Editing a minibinder against a Hymenobacter VapC toxin

The target is a VapC family toxin of a type II toxin-antitoxin system from Hymenobacter.

Target sequence: MGSEISPFLLVDSDVLIDWQRGIQQAAEQIAIVQRLSVPAVSVVTRMELIVGSQSREYQQRTEKLLRPFRVVQIDEQISLVANDLVTRFYLSSGLLLPDALIAATALVHRAPLLTKNQRDFQFIPELNVLPYPGAAS

Starting binder sequence: MEKSKEEKEKEEEEEKEEIYRDFFKWVLEKGRALKKRNEESGEKDKDAVAMMGQLFKQALSKKPKNKEHEELLKEIEKLKKELEQ

Predicted complex (target, then binder):
């Protein structure tokens, strides 16, 4: 009875990048997430978006866009899980460091992950990947 | 005391069972909350129902690892029918 169910749904950077580009389907999906749960991003996702900003103006837009999101930090448990994932899946599946940290965050917090690139995560056991765009077939 | 290889493997399998259980409970919690909101507002949030439909599909695609999973999946299937009516 003491298990705590995660209050949030983790959103990957590729969904947020589409939103910044004005893709309405991304905005609609994020709005739906907000109605069902608390939207969250890994600090890794936030950093990826910041690194992708080409000016202070774009960085400020990113920060404003992320204001309603819970930013989930990397703790010791997430670090250990990510290290294990890279060890197990880099050679077999090409799992890269940022994706391992994002997947580890979802696993440790037992949260679903909304992502455009399901193929980058689908080989990870127990990770619950929600496809985006989901209804487009 | 250092854990044996067998004890580590058992703990890893139990953790995987807990991950499934917690996801099924998460889906039930969110689906029930949505159903309640739809009933209280008198309006069906069709877009949220569609997203919950994808989460139901994800949960129902998992092979149960124990009896608790089986019971939770039955509840999920019932809730899916009720929510999508």
């Amino acid at each position: 009875m003491g298990s705590e169910i995660s209050p949030f749904l983790l959103v990957d950077s590729d969904v947020l990048i589409d939103w910044q580009r004005g893709i309405q389907q991304a905005a609609e999906q994020i709005a739906i997430v907000q109605r069902l749960s608390v939207p969250a991003v890994s600090v890794v996702t936030r950093m990826e978006l910041i690194v992708g900003s080409q000016s202070r103006e774009y960085q400020q837009r990113t920060e404003k866009l992320l204001r309603p999101f819970r930013v989930v930090q990397i703790d010791e448990q997430i670090s250990l899980v990510a290290n294990d994932l890279v060890t197990r899946f880099y050679l077999s599946s090409g799992l890269l460091l940022p994706d391992a940290l994002i997947a580890a965050t979802a696993l440790v917090h037992r949260a679903p992950l909304l992502t455009k690139n399901q193929r980058d995560f689908q080989f990870i056991p127990e990770l619950n990947v929600l496809p985006y765009p989901g209804a487009a077939s | 005391m250092e854990k044996s290889k067998e004890e580590k493997e058992k703990e890893e399998e139990e953790e995987k069972e807990e991950i499934y259980r917690d996801f099924f409970k998460w889906v039930l919690e969110k689906g029930r909350a949505l159903k309640k909101r739809n009933e209280e507002s008198g309006e069906k949030d069709k877009d949220a129902v569609a997203m919950m439909g994808q989460l139901f599909k994800q949960a129902l695609s998992k092979k149960p690892k124990n009896k608790e999973h089986e019971e939770l999946l039955k509840e999920i299937e019932k809730l899916k029918k009720e929510l999508e009516q």

Every structure here is computed rather than measured, so read each effect on binding as a prediction.

Round 1. The starting design, our first incumbent, receives p.Lys30Leu, p.Arg37Lys, p.Ala48Leu and p.Gln58Lys. Binder Lys30 rests against target Ser37, Arg37 hydrogen-bonds to the backbone of target Arg35, Ala48 meets target Leu36, and Gln58 grazes target residues 127 to 129. Is the variant predicted to bind more or less avidly? Result: Far less avidly, and the incumbent stays. No reliable bound arrangement emerges, so the new contacts are unknown and no single edit can be blamed.

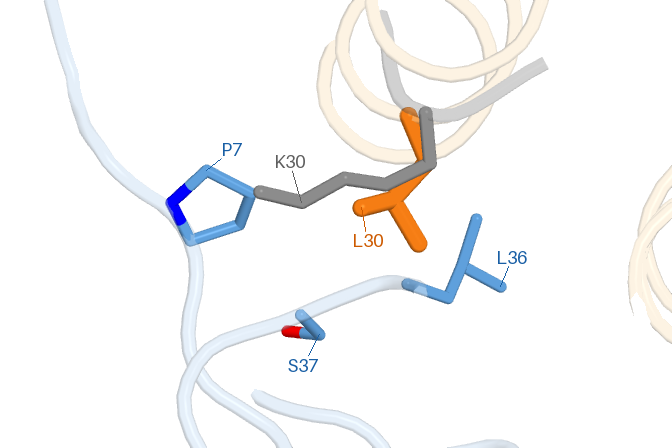
The p.Lys30Leu edit near target Pro7, Leu36 and Ser37, with the old side chain gray, the new one orange and target residues blue. In every panel, a dashed line is a polar contact in that particular model; the text counts only contacts that most of the models share.

Round 2. The edits are p.Arg37Tyr and p.Leu55Asp. Binder Arg37 supplies that backbone hydrogen bond, while Leu55, in the second helix, lies against target Pro112 and Leu130. Is the predicted effect beneficial, detrimental or neutral? Result: Strongly detrimental, so both are dropped. The complex cannot be modelled with confidence. A carboxylate is costly to bury among nonpolar groups, and tyrosine may be unable to replace arginine's hydrogen bond; either could be responsible.

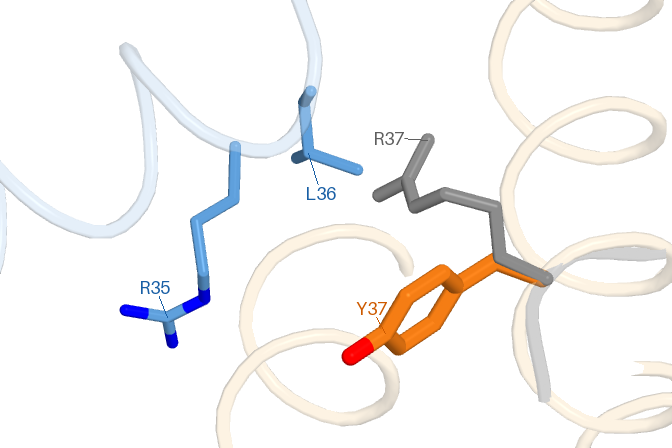
The p.Arg37Tyr edit beside target Arg35 and Leu36, with the variant laid onto the earlier design's pose.

Round 3. Next come p.Asp22Asn and p.Gln58Arg. Binder Asp22, in the first helix, forms a salt bridge with target Arg110, and Gln58 only skims the target. Is there any predicted binding benefit? Result: None; the pair is a liability and is discarded. Binder Arg58 hydrogen-bonds to the backbone of target Leu127 and meets Asn128. Binder Asn22 touches target Ile5 and Arg110 but cannot form a salt bridge, and binder Glu18 loses its own bridge to Arg110. Losing this charge pairing probably outweighs the new hydrogen bond.

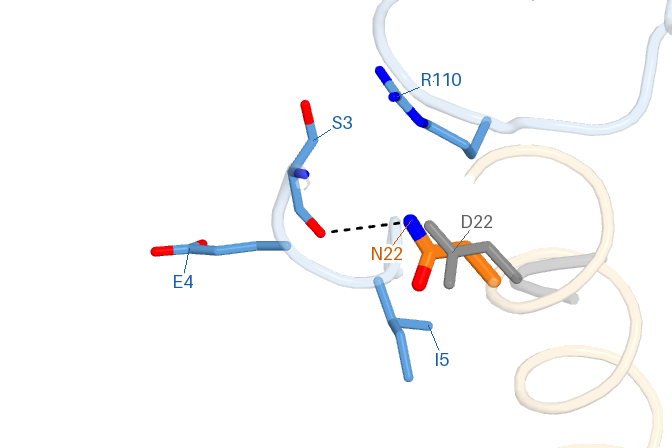
The p.Asp22Asn edit with target Ser3, Glu4, Ile5 and Arg110.

Round 4. Here p.Arg37Gln accompanies p.Lys62Asn. Both original binder residues donate hydrogen bonds: Arg37 to the backbone of target Arg35, and Lys62, from a loop, to target Asn128. Should we expect a gain of binding? Result: No, a loss is predicted, and the incumbent stands. The variant has no dependable placement on the target. Both replacements can form hydrogen bonds, but they are shorter and uncharged, and may not reach the same partners.

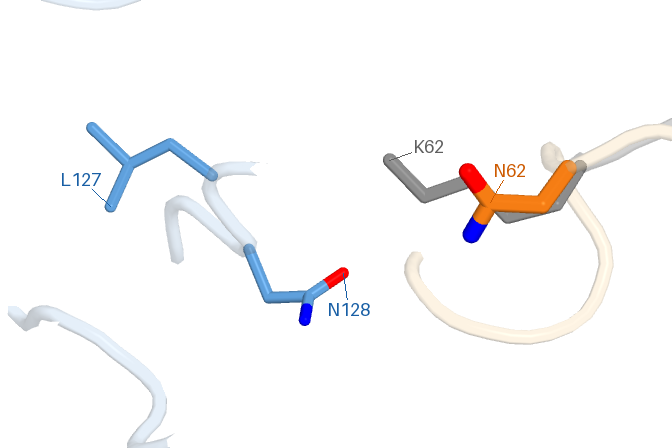
The p.Lys62Asn edit near target Leu127 and Asn128.

Round 5. Consider p.Glu29Phe and p.Gln54Leu. Binder Glu29 brushes target Ile5, while Gln54 lightly contacts target Leu130, Pro131, Gly134 and Ala135. What does the pair do to predicted affinity? Result: It leaves it about unchanged and is not kept. Binder Leu54 settles against target Leu130, Phe29 finds no lasting partner, and binder Glu15 gains a salt bridge to target Arg110. Extra nonpolar surface at these peripheral positions seems to buy little.

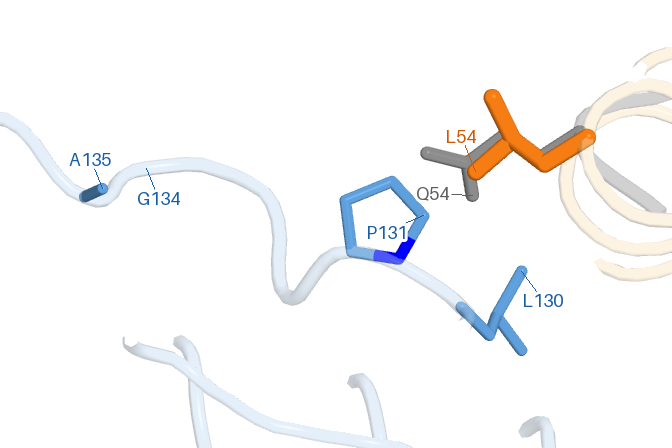
The p.Gln54Leu edit with target Leu130, Pro131, Gly134 and Ala135.

Round 6. The first helix receives p.Glu15Leu and p.Lys30His. Binder Glu15 is only just in contact with target Arg110, and Lys30 leans on target Ser37. Is binding expected to be more or less avid than the incumbent's? Result: Far more avid, and this variant becomes the incumbent. Binder His30 keeps the contact with target Ser37 and adds a hydrogen bond to it, while nearby Trp26 gains one to the backbone of target Phe8. Binder Leu15 remains marginal. The contacts point to the histidine, whose compact polar ring suits a serine hydroxyl, although neither edit is tested alone.

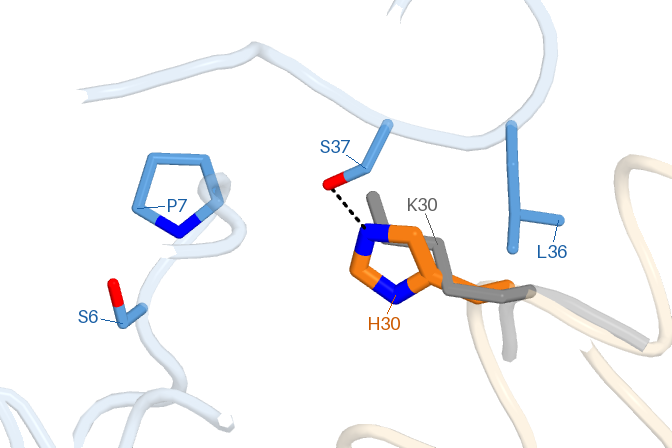
The p.Lys30His edit with target Ser6, Pro7, Leu36 and Ser37.

Round 7. The new incumbent receives p.Lys25Gln and p.Glu29Asp. Binder Lys25 lies against target Ile5, which Glu29 merely grazes. Which label fits the prediction: beneficial, detrimental or neutral? Result: Roughly neutral, and neither edit carries forward. Neither new side chain holds a steady target contact. Binder His30 picks up target Pro7, while Trp26 loses a hydrogen bond to the backbone of target Ser6. The contacts from positions 25 and 29 appear dispensable.

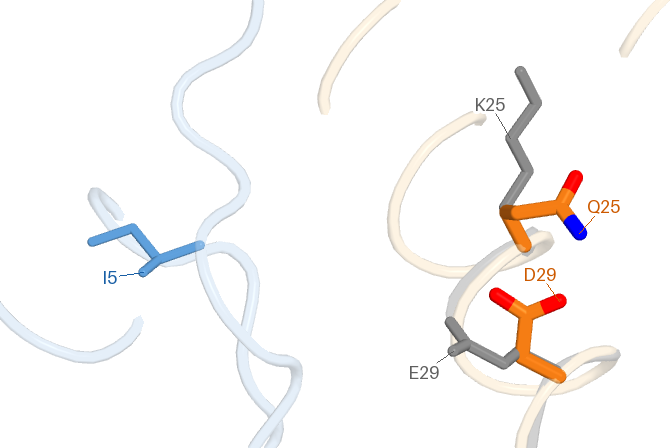
The p.Lys25Gln and p.Glu29Asp edits near target Ile5.

Round 8. Now take p.Arg37Glu and p.Met51Ser. Binder Arg37 still bonds to the backbone of target Arg35, and Met51 reaches from the second helix into target Ile32, Val33, Leu36 and Leu130. Does the prediction show any benefit? Result: None; this is a severe liability and is rejected. No trustworthy complex is found. Glutamate cannot donate arginine's hydrogen bond, and small, polar serine would leave the nonpolar patch unfilled. Every variant replacing Arg37 has fared poorly, but each carries other edits too.

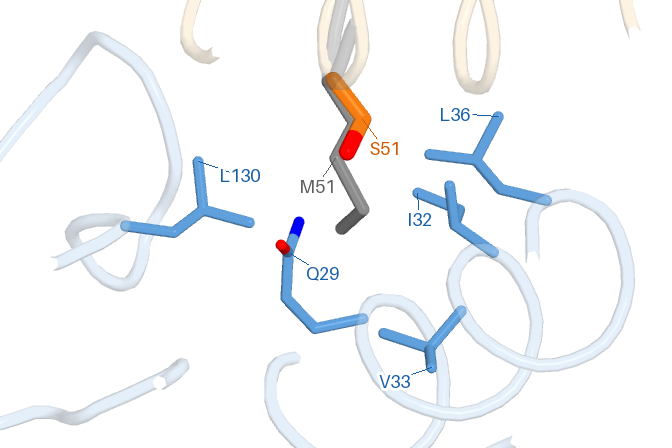
The p.Met51Ser edit with target Gln29, Ile32, Val33, Leu36 and Leu130, the variant laid onto the earlier design's pose.

Round 9. The edits are p.Glu29Ala and p.Gln58Phe. Binder Glu29 hardly reaches target Ile5, whereas Gln58 now contacts target Asn128 and hydrogen-bonds to the backbone of Val129. Is this a predicted gain-of-binding variant? Result: No, it is predicted to lose binding, and the incumbent remains. Binder Ala29 has no stable contact, and Phe58 only brushes target Val129. Since earlier variants tolerate changes at position 29, the likelier cause is phenylalanine, which offers no hydrogen bond to this polar edge of a strand.

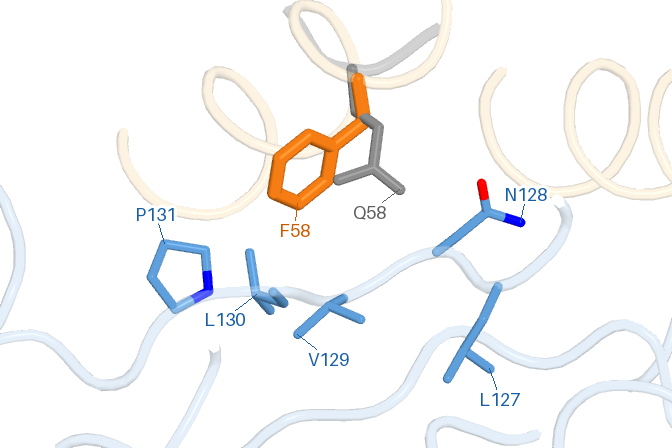
The p.Gln58Phe edit with target Leu127, Asn128, Val129, Leu130 and Pro131.

Round 10. This round pairs p.Trp26Phe with p.Gln58Lys. Binder Trp26 nestles against target Ile5, Leu9 and Pro112 and hydrogen-bonds to the backbone at Ser6 and Phe8. Binder Gln58 engages target Asn128 and Val129. What happens to modelled affinity? Result: It falls, so the edits are set aside. Binder Lys58 preserves the bond to target Val129. Binder Phe26 touches target Ile5, Phe8 and Pro112 but makes no hydrogen bonds, and binder Met51 and Gln54 slip off target Leu130. Losing tryptophan's larger ring and its NH donor is the more plausible cause.

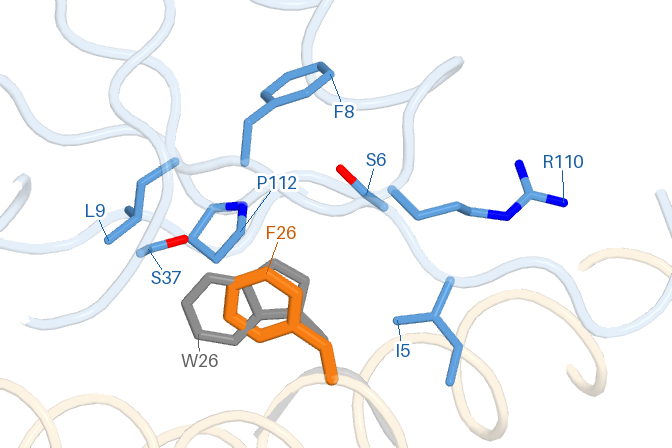
The p.Trp26Phe edit with target Ile5, Ser6, Phe8, Leu9, Ser37, Arg110 and Pro112.

Round 11. The second helix receives p.Asp47Trp and p.Leu55Val. Binder Asp47 sits against target Ile32, and Leu55 spans target Pro112 and Leu130. Should the modelled variant bind more or less avidly? Result: Less avidly, leaving the incumbent in place. Binder Trp47 finds no partner beyond target Ile32, and Val55 keeps target Leu130 but loses Pro112. Binder Met51 and Gln54 also lose Leu130. As the aspartate in round 2 hints, position 55 may need both leucine's reach and its nonpolar character.

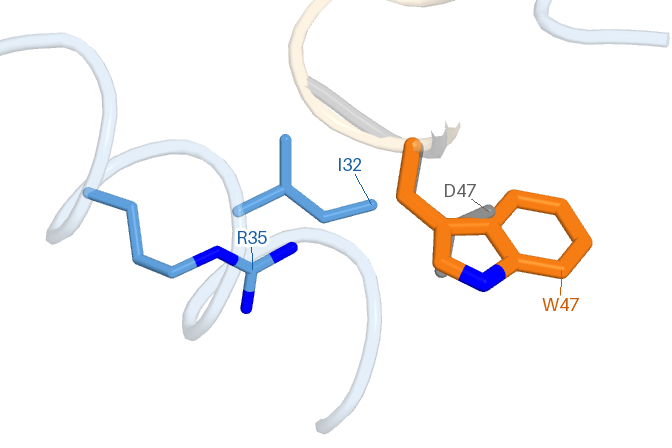
The p.Asp47Trp edit near target Ile32 and Arg35.

Round 12. Next are p.Leu34Gln and p.Asp45Thr. Binder Leu34 covers target Leu36, while Asp45, in a loop, forms a salt bridge with target Arg35. Would you expect the prediction to be beneficial, detrimental or neutral? Result: Strongly detrimental, and both edits are abandoned. The binder has no convincing docked position. A leucine pairing turns partly polar and a neighbouring charge pair disappears, which together may unseat this end of the interface.

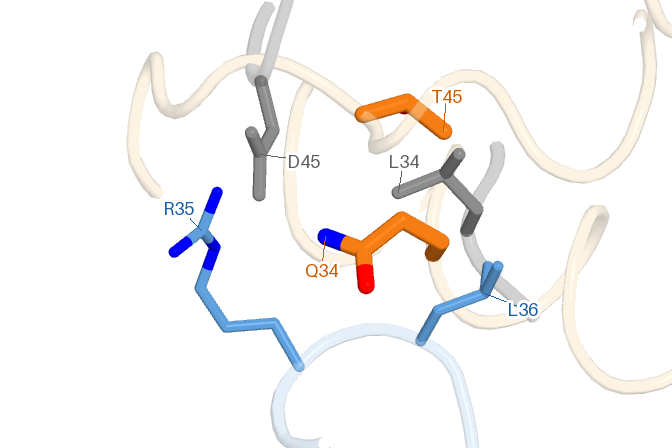
The p.Leu34Gln and p.Asp45Thr edits beside target Arg35 and Leu36, with the variant laid onto the earlier design's pose.

Round 13. The edits are p.Tyr20His and p.Lys62Tyr. Binder Tyr20 has no consistent target contact, and Lys62 hydrogen-bonds to target Asn128. Is any binding benefit expected? Result: Yes, a predicted benefit, and the variant takes over as incumbent. Binder His20 forms a hydrogen bond to target Glu126, and Tyr62 maintains the one to Asn128. Histidine can donate to a carboxylate, and tyrosine carries its hydroxyl on a long, stiff side chain. The added bond may explain the gain, but the two edits are not separated.

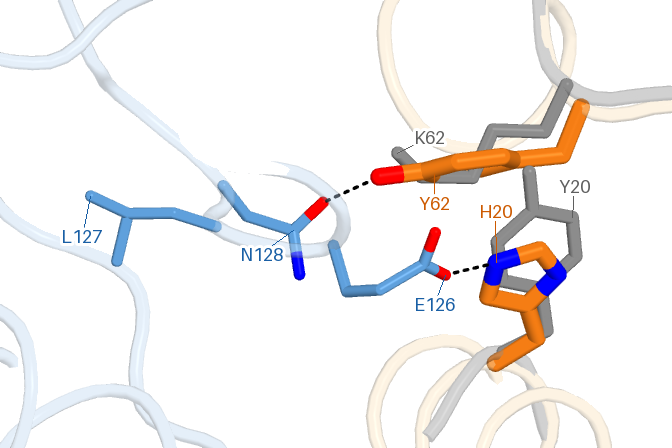
The p.Lys62Tyr and p.Tyr20His edits with target Glu126, Leu127 and Asn128.

Round 14. This incumbent receives p.Ile19Met, p.Gln58Lys, p.Lys65Leu and p.His69Asn. Binder Ile19 contacts target Arg110 and Glu126, Gln58 lies against target Asn128, and Lys65 and His69 have no steady partner on the target. Should this count as a predicted gain of binding? Result: Yes, it is predicted to gain, and all four edits carry forward. Binder Met19 keeps its predecessor's contacts and also reaches target Leu107, as a longer, flexible nonpolar side chain can. Binder Lys58 stays on target Asn128, while Leu65 and Asn69 remain unengaged. Methionine is the most visible explanation, though it is not isolated.

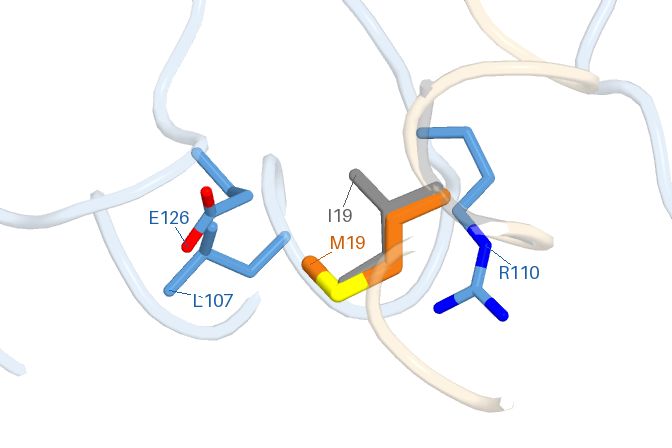
The p.Ile19Met edit with target Leu107, Arg110 and Glu126.

Round 15. Consider p.His30Arg, p.Ala48Val, p.Tyr62Lys and p.Lys67Glu. Binder His30 touches target Pro7 and hydrogen-bonds to Ser37, Ala48 skims target Ile32 and Arg35, Tyr62 bonds to target Asn128, and Lys67 has no regular contact. What does this set do to computed affinity? Result: It lowers it, and the incumbent holds. Binder Arg30 gives up target Pro7 and the Ser37 bond, bonding instead to the backbone of Leu36. Binder Val48 meets target Arg35 and Leu36, Lys62 retains the Asn128 bond, and Glu67 stays unengaged. Binder Leu34 and Met52 both lose target Leu36, so the bulkier newcomers may be crowding out useful nonpolar contacts.

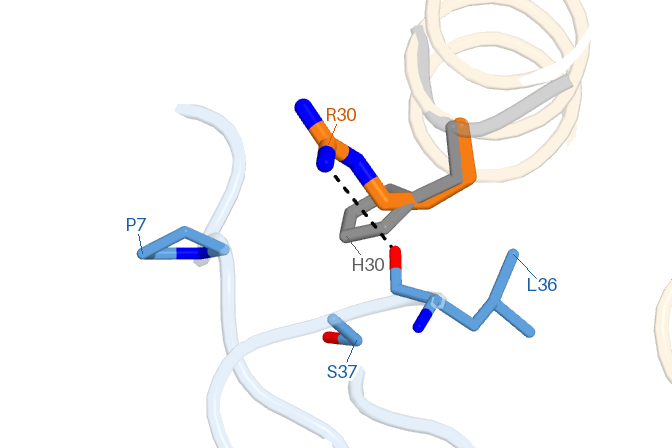
The p.His30Arg edit with target Pro7, Leu36 and Ser37.

Round 16. The edits are p.Asp22Met and p.Tyr62Asn. Binder Asp22 forms its salt bridge with target Arg110, and Tyr62 its hydrogen bond with target Asn128. Is the variant predicted to bind more or less avidly than the incumbent? Result: Far less avidly, so it is not adopted. Binder Met22 spreads over target Ser3, Glu4, Ile5 and Arg110 but cannot pair charges, and Asn62 has no sustained contact. Echoing rounds 3 and 4, position 22 seems to need its charge and position 62 its reach.

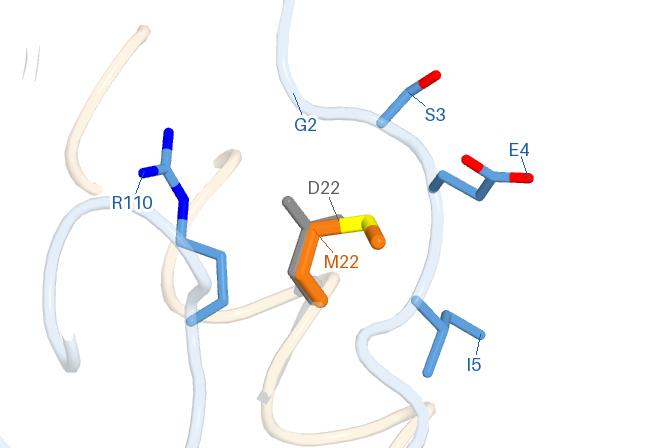
The p.Asp22Met edit with target Gly2, Ser3, Glu4, Ile5 and Arg110.

The best design overall is the round 14 variant, which has a confidently modelled interface and is predicted to bind far better than the start. It carries p.Glu15Leu, p.Ile19Met, p.Tyr20His, p.Lys30His, p.Gln58Lys, p.Lys62Tyr, p.Lys65Leu and p.His69Asn.

Final binder sequence: MEKSKEEKEKEEEELKEEMHRDFFKWVLEHGRALKKRNEESGEKDKDAVAMMGQLFKKALSYKPLNKENEELLKEIEKLKKELEQ

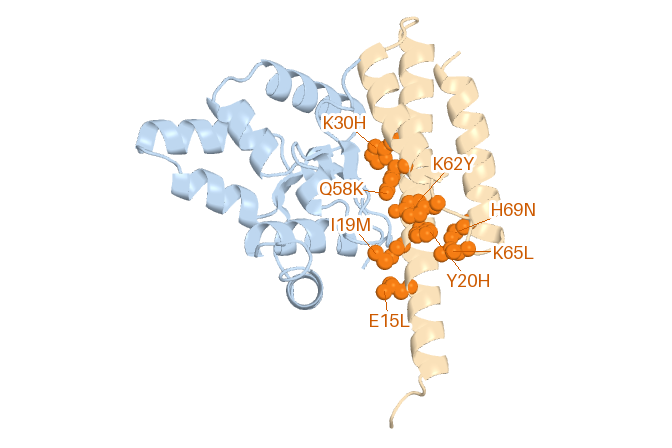
The whole final complex, with the target pale blue, the binder pale orange and side chains that differ from the start as orange spheres.

What does this target want from a binder? Bearing in mind that edits always come in groups, the predictions favor a nonpolar centre ringed by well-placed polar partners. Binder Leu34, Met51 and Leu55 cover the patch formed by target Ile32, Val33, Leu36, Pro112 and Leu130. Binder Trp26 combines a large ring with hydrogen bonding to the target backbone near Phe8, and Met19 extends to target Leu107.

Around that centre, the predictions favor acidic binder residues at 22 and 45, facing target Arg110 and Arg35, and arginine at 37 for the Arg35 backbone. They also favor histidines at 20 and 30 for target Glu126 and Ser37, and long polar side chains at 58 and 62 beside target Asn128. Binder positions 25 and 29 look permissive. The changes to avoid, on these predictions, are shrinking the central side chains or making them polar, removing the salt bridges, and shortening or deleting the hydrogen-bond donors that reach the target.